Substitutions in a minibinder against an RCK C-terminal domain-containing protein

The site on this RCK C-terminal domain-containing protein from Actinomycetota mixes hydrophobic side chains with arginines, carboxylates and serines. A binder must cover the nonpolar surface without stripping water from polar groups that it cannot pair. All structures and all gains, losses and ties described here were computed, not measured.

Target sequence: MDVSEVLLPGVGLRYEFTNHEGHLIGVVARRTGDFEVVVYGDDDSDEAWPVFRLNEEEAETLAQILGAPRIAERFADLTREVPGLESGRVELPAGSVYADRPLGHTRARTRTGASVVAIVRGEEVIASPGPQEVLRAGDVLVVIGTDRGITDVVRLLRG

Starting binder, a helical design of 65 residues: SDEERRALIEEFQEDLELYVELYRKAKERGDKIMERILKQSIKSLIEYFKRNGIGDVREILERFQ

A script chose the substitutions, all in the binder, and each trial was compared with the parent, the best design at that point. Target residues are labelled as such; all others are the binder's.

1. L18F+E21D altered the first helix, where L18 lay against target I144 and E21 against target V82. Benchmarked against the parent, the variant ranked far lower for predicted binding and was discarded. It could not be placed reliably on the target, so its contacts were unknown. The rigid phenyl ring may have fitted poorly, though the shortened acid could also have contributed.

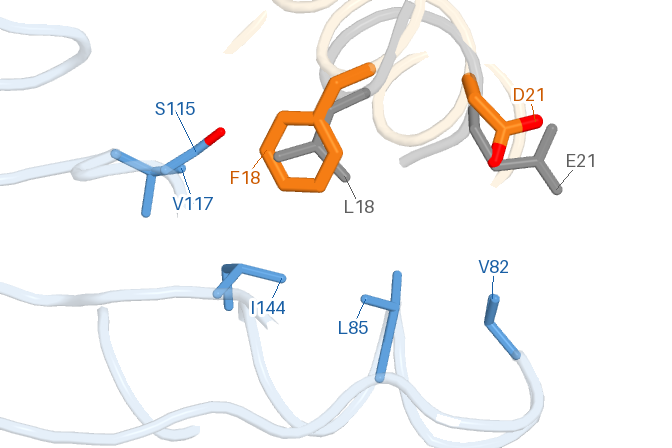
L18F+E21D near target V82, L85 and I144, with old side chains in gray, new ones in orange and target residues in blue. Each close-up shows one of several predicted models, with close polar atoms joined by dashes; the description keeps to bonds found in a majority of the models.

2. L8Y+F12W enlarged L8, which touched target P131, and F12, which covered target G130 and P131. The modelled complex appeared about as stable as the parent's, and the parent was retained. Y8 additionally reached target G104, while W12 kept the old contacts. This loop apparently had room for larger rings but did not reward them.

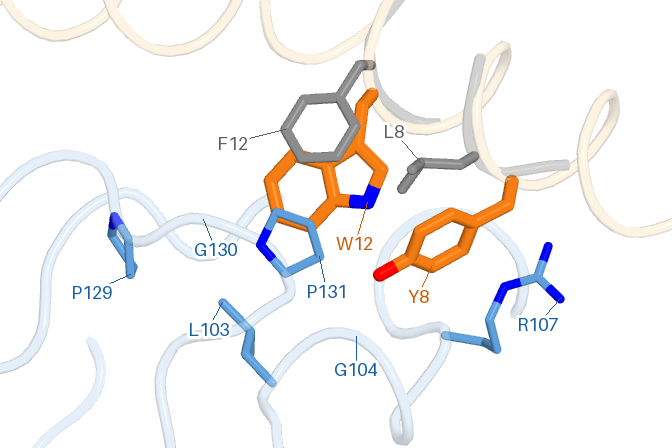
L8Y+F12W beside target G104, G130 and P131.

3. S44K+Y48W changed the second helix, where S44 had no lasting target contact and Y48 only grazed target P131 and Q132. After these substitutions, the binder showed a predicted gain in affinity and became the parent. K44 hydrogen-bonded to the backbone of target A127, and W48 packed against target P131. R29 also bonded to the backbone of target D77, although D15 lost its salt bridge to target R109. Lysine's reach and the broad indole face could each have helped.

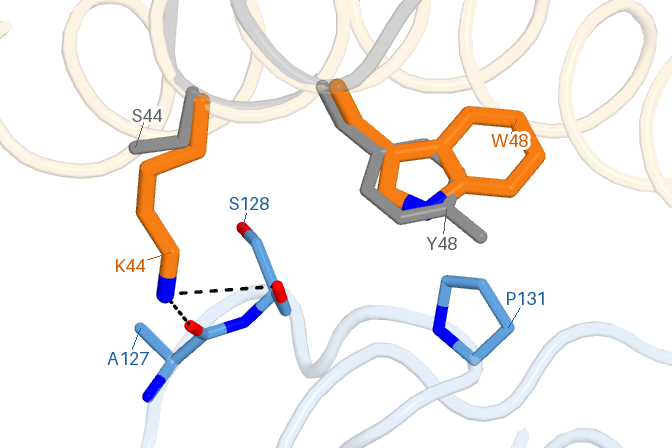
S44K+Y48W near target A127, S128 and P131, with the old binder superposed on the new pose.

4. E11D+L18H replaced E11, which formed a salt bridge with target R107 and hydrogen bonds with target T110, and L18, which rested on target I144. The mutant was expected to bind much as the parent did and was not kept. D11 preserved the salt bridge and hydrogen bonding, suggesting that either acid could serve. H18 still touched target I144, reached target L85 and R109, and hydrogen-bonded to target S115, which may have offset the cost of burying a polar ring.

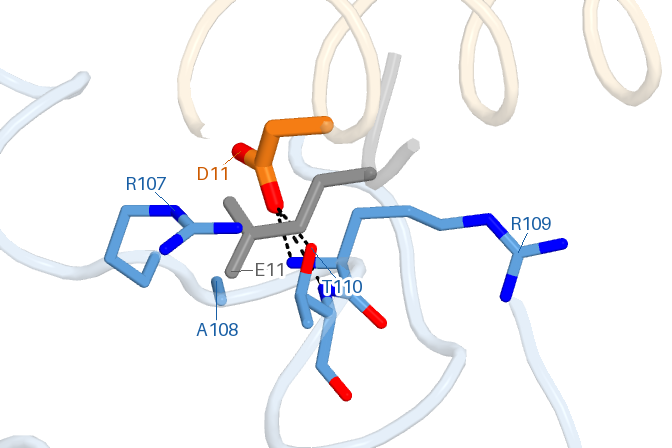
E11D beside target R107, R109 and T110.

5. R36N+Q40N shortened R36, which brushed target F35 and A63, and Q40, which had no persistent partner. Carrying both, the binder was predicted to bind better and became the parent. N36 settled against target A63, N40 lightly touched target E60 and Q64, and I37 gained contact with target G67; the salt bridge from D31 to target R74 was lost. Shorter side chains perhaps let the second helix sit more snugly.

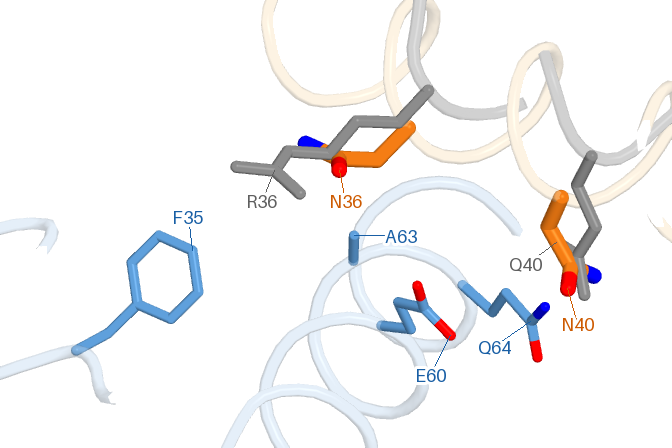
R36N+Q40N facing target F35, E60, A63 and Q64.

6. F12W+K44I replaced the ring on target G130 and P131 and the lysine bonded to the backbone of target A127. Against the parent, this variant ranked lower for computed binding and was dropped. W12 added contact with target L103, whereas I44 lost the hydrogen bond and merely skimmed target S128. Because F12W had been tolerated in trial 2, albeit in another background, K44I was the likelier cause.

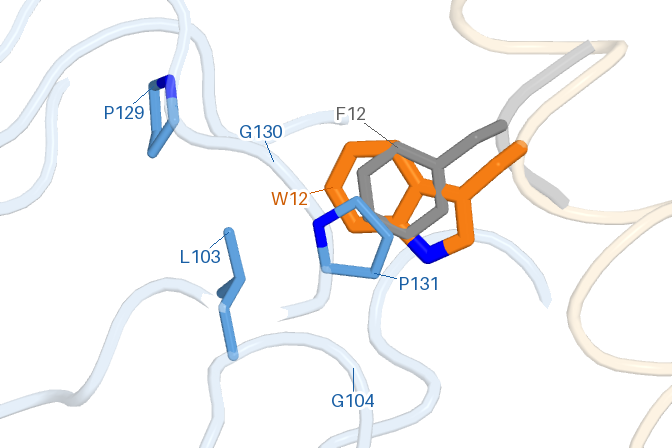
F12W beside target L103, G130 and P131.

7. A26Y+K44L altered A26, which sat against target L78, and K44, the partner of target A127. The predicted complex appeared far less stable than the parent's, and the variant was rejected. No dependable binding arrangement emerged. Tyrosine may have overfilled a space suited to a methyl group, and leucine could not supply lysine's hydrogen bond.

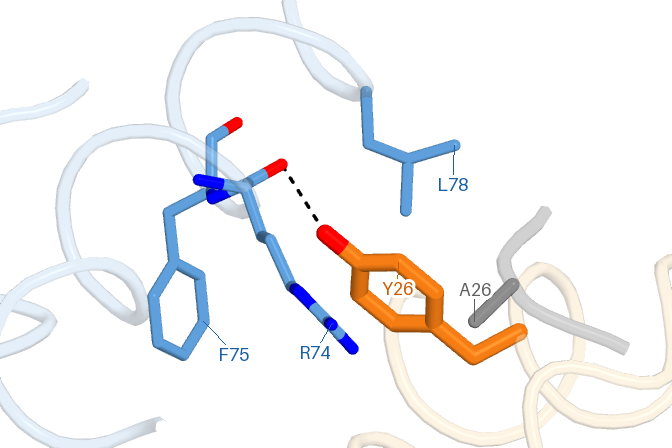
A26Y near target R74, F75 and L78.

8. L8M+E62S changed L8, then touching target G104, and E62, which lay in the third helix without a regular target contact. Afterwards the binder showed approximate parity in predicted affinity, so the parent stood. Neither new side chain engaged the target consistently, although I37 gained contacts with target Q64 and I71, and K39 paired with target E56. Both substituted positions seemed peripheral.

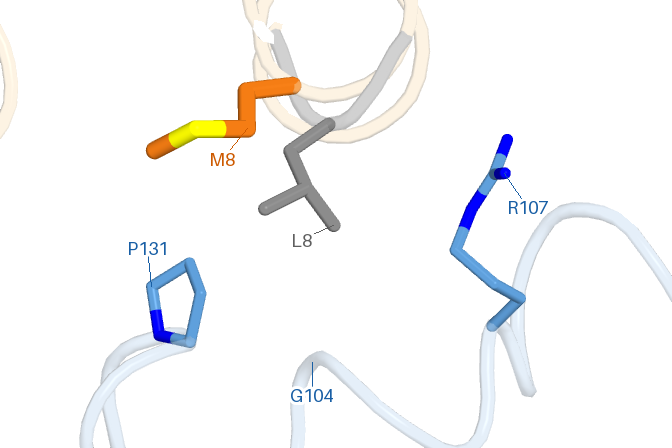
L8M near target G104, R107 and P131.

9. L18K+N40R placed positive charges at L18, on target I144, and N40, at the fringe of target E60 and Q64. The mutant was expected to bind far less avidly than the parent and was discarded. K18 left target I144, touching target L85 and hydrogen-bonding to target S115. R40 formed a salt bridge with target E60, but E11 lost its own with target R107. Burying a charge among hydrophobic residues plausibly cost more than the new bonds returned.

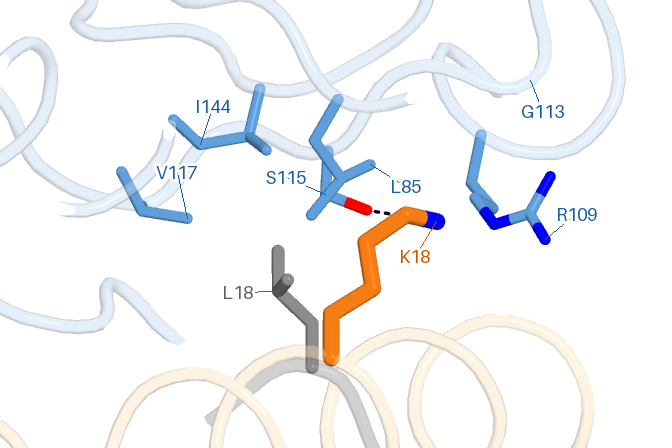
L18K among target L85, S115, V117 and I144.

10. F12Y+S41L modified F12, on target G130 and P131, and S41, which hydrogen-bonded to target S128. Carrying the pair, the binder was predicted to bind worse, and the parent remained. Y12 retained only target P131. L41 packed against target V117 and S128, bonding to the latter through its own backbone, while L18 lost target I144 and Y19 lost target S128. The bulkier leucine may have displaced the first helix from these partners.

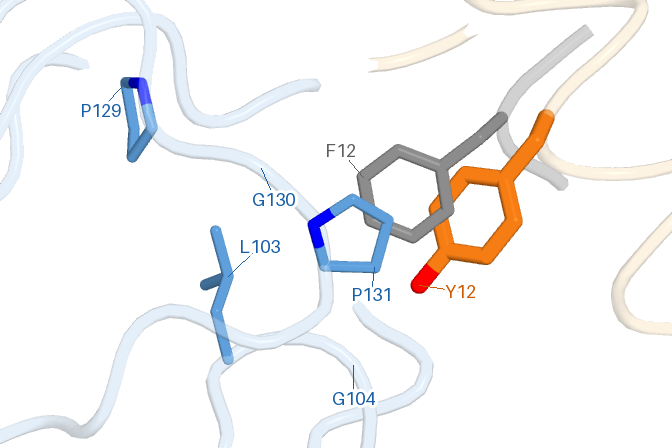
F12Y beside target G130 and P131.

11. E14L+E21K removed the acids at E14, then salt-bridged to target R109, and E21, in slight contact with target V82. Benchmarked against the parent, the variant ranked about equally for predicted binding and was not adopted. L14 packed against target R109 and bonded to it through the binder backbone, while K21 lay on target V82. The salt bridge from E14 seemed dispensable, although a new one between K39 and target E60 may have compensated.

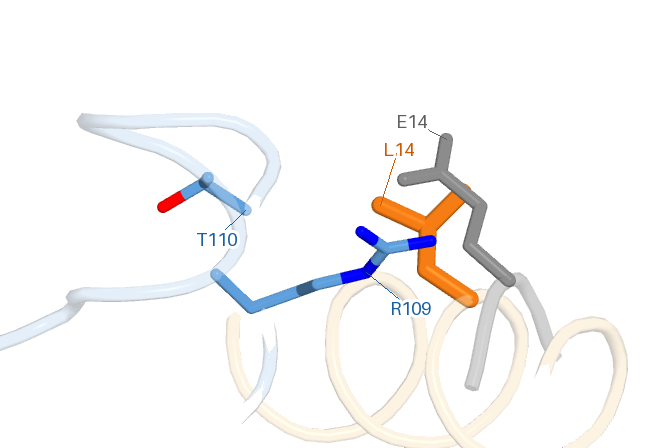
E14L beside target R109 and T110.

12. E14W+Y19W put tryptophans in place of E14, paired with target R109, and Y19, which covered target V117 and S128. The modelled complex appeared much less stable than the parent's, and the variant was dropped. W14 still touched target R109, and W19 extended to target P129. However, K25 lost target V82, I37 lost target G67, and K44 lost its bond to target A127. The added bulk probably shifted the binder as a whole.

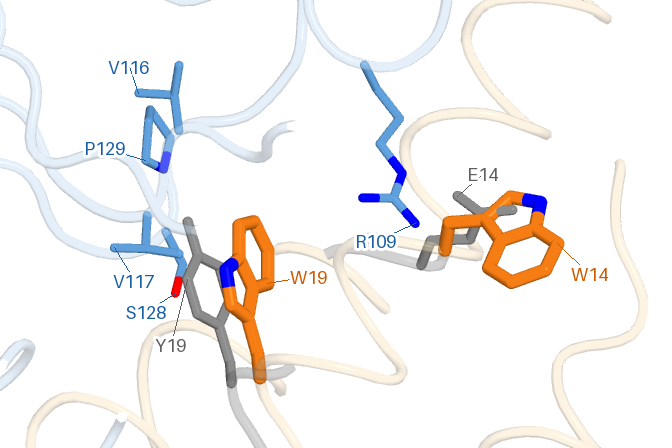
E14W+Y19W near target R109, V117, S128 and P129.

13. D15Q+A26I enlarged D15, hydrogen-bonded to target S115, and A26, nestled against target L78. The binder then showed a large predicted loss in affinity, leaving the parent in place. Q15 bonded to the backbone of target V116 instead. I26 touched target L78, but R29 and M34 both lost that residue, and R29 lost its bond to target D77. As in trial 7, crowding at position 26 was plausible, though neither trial isolated it.

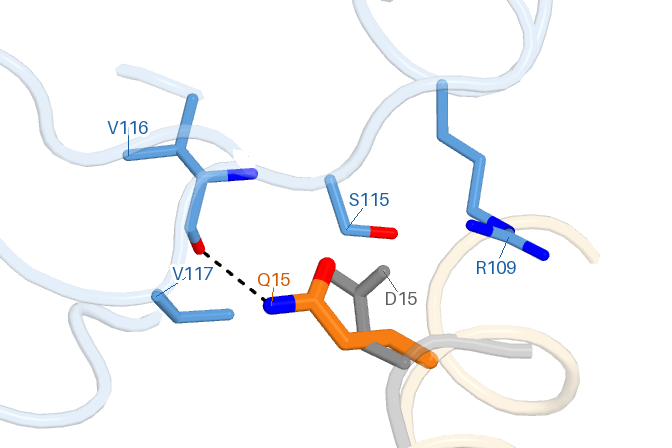
D15Q near target R109, S115 and V116.

14. R29L+K44R replaced R29, which engaged target D77, L78 and E81, and K44, bonded to target A127. The mutant was expected to bind about as well as the parent and was not kept. L29 only packed against target E81, giving up a salt bridge and a hydrogen bond, whereas R44 preserved the bond to target A127. A long, basic hydrogen-bond donor appeared sufficient at position 44, and the polar contacts of R29 seemed expendable.

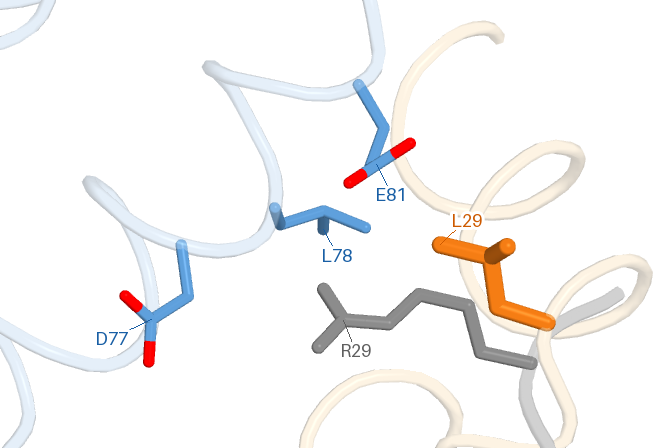
R29L beside target D77, L78 and E81.

15. K32F+I33G altered the start of the second helix, where K32 touched target Y15 and I33 touched target L66. With both, the binder was predicted to bind worse than the parent and was rejected. F32 stayed on target Y15, but G33 had no stable contact, and I37 lost target G67. Glycine removed hydrophobic packing and may also have loosened the helix.

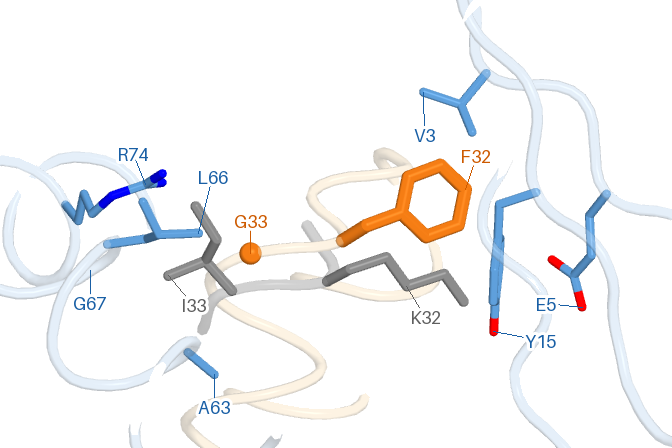
K32F+I33G near target Y15, L66, G67 and R74.

16. F12Q+E14A replaced F12, on target G130 and P131, and E14, salt-bridged to target R109. Against the parent, the variant ranked higher for predicted binding and was carried forward. Q12 touched only target P131, A14 packed against target R109, and K39 gained a salt bridge with target E60. These contacts did not readily explain the gain, since that bridge had also appeared in the neutral trials 11 and 14.

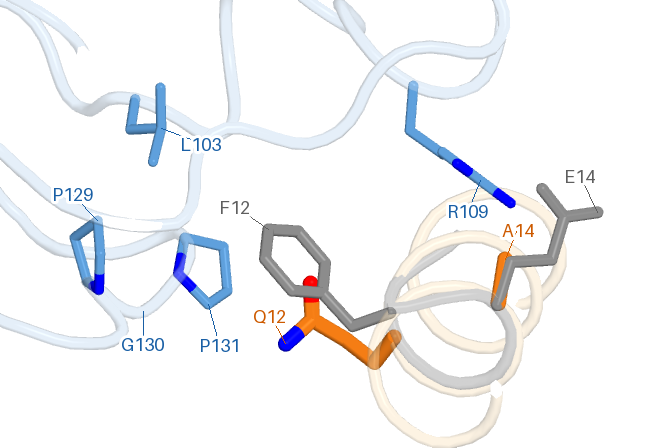
F12Q+E14A near target R109, G130 and P131.

The best design combined S44K+Y48W, R36N+Q40N and F12Q+E14A. It had a confidently modelled interface and was predicted to bind far better than the starting binder.

Final sequence: SDEERRALIEEQQADLELYVELYRKAKERGDKIMENILKNSIKKLIEWFKRNGIGDVREILERFQ

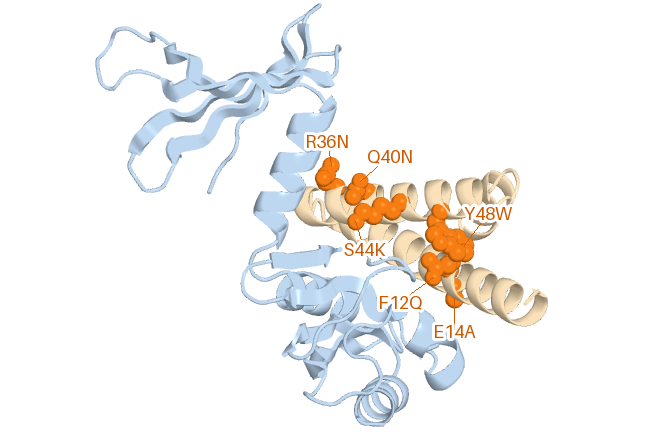
The final complex, with the target in pale blue, the binder in pale orange and side chains differing from the start as orange spheres.

Because substitutions came in pairs, preferences at single positions remained inferences. The predictions favored a closely fitted, largely hydrophobic core: L18 on target I144, Y19 on target V117 and S128, and L22, A26, M34 and L38 around target F75 and L78. Around it, they favored an acid at position 11 for target R107 and T110, D15 and S41 for target S115 and S128, a long basic donor at 44 for the backbone of target A127, and tryptophan at 48 on target P131. Short amides suited positions 36 and 40, while position 12 needed no ring and position 14 no charge.

Predicted binding fell in variants with extra bulk at 19, 26 or 41, phenylalanine or lysine at 18, glutamine at 15, glycine at 33, or an aliphatic residue at 44. Overall, the predictions favored keeping the core's fit over adding contacts with larger side chains.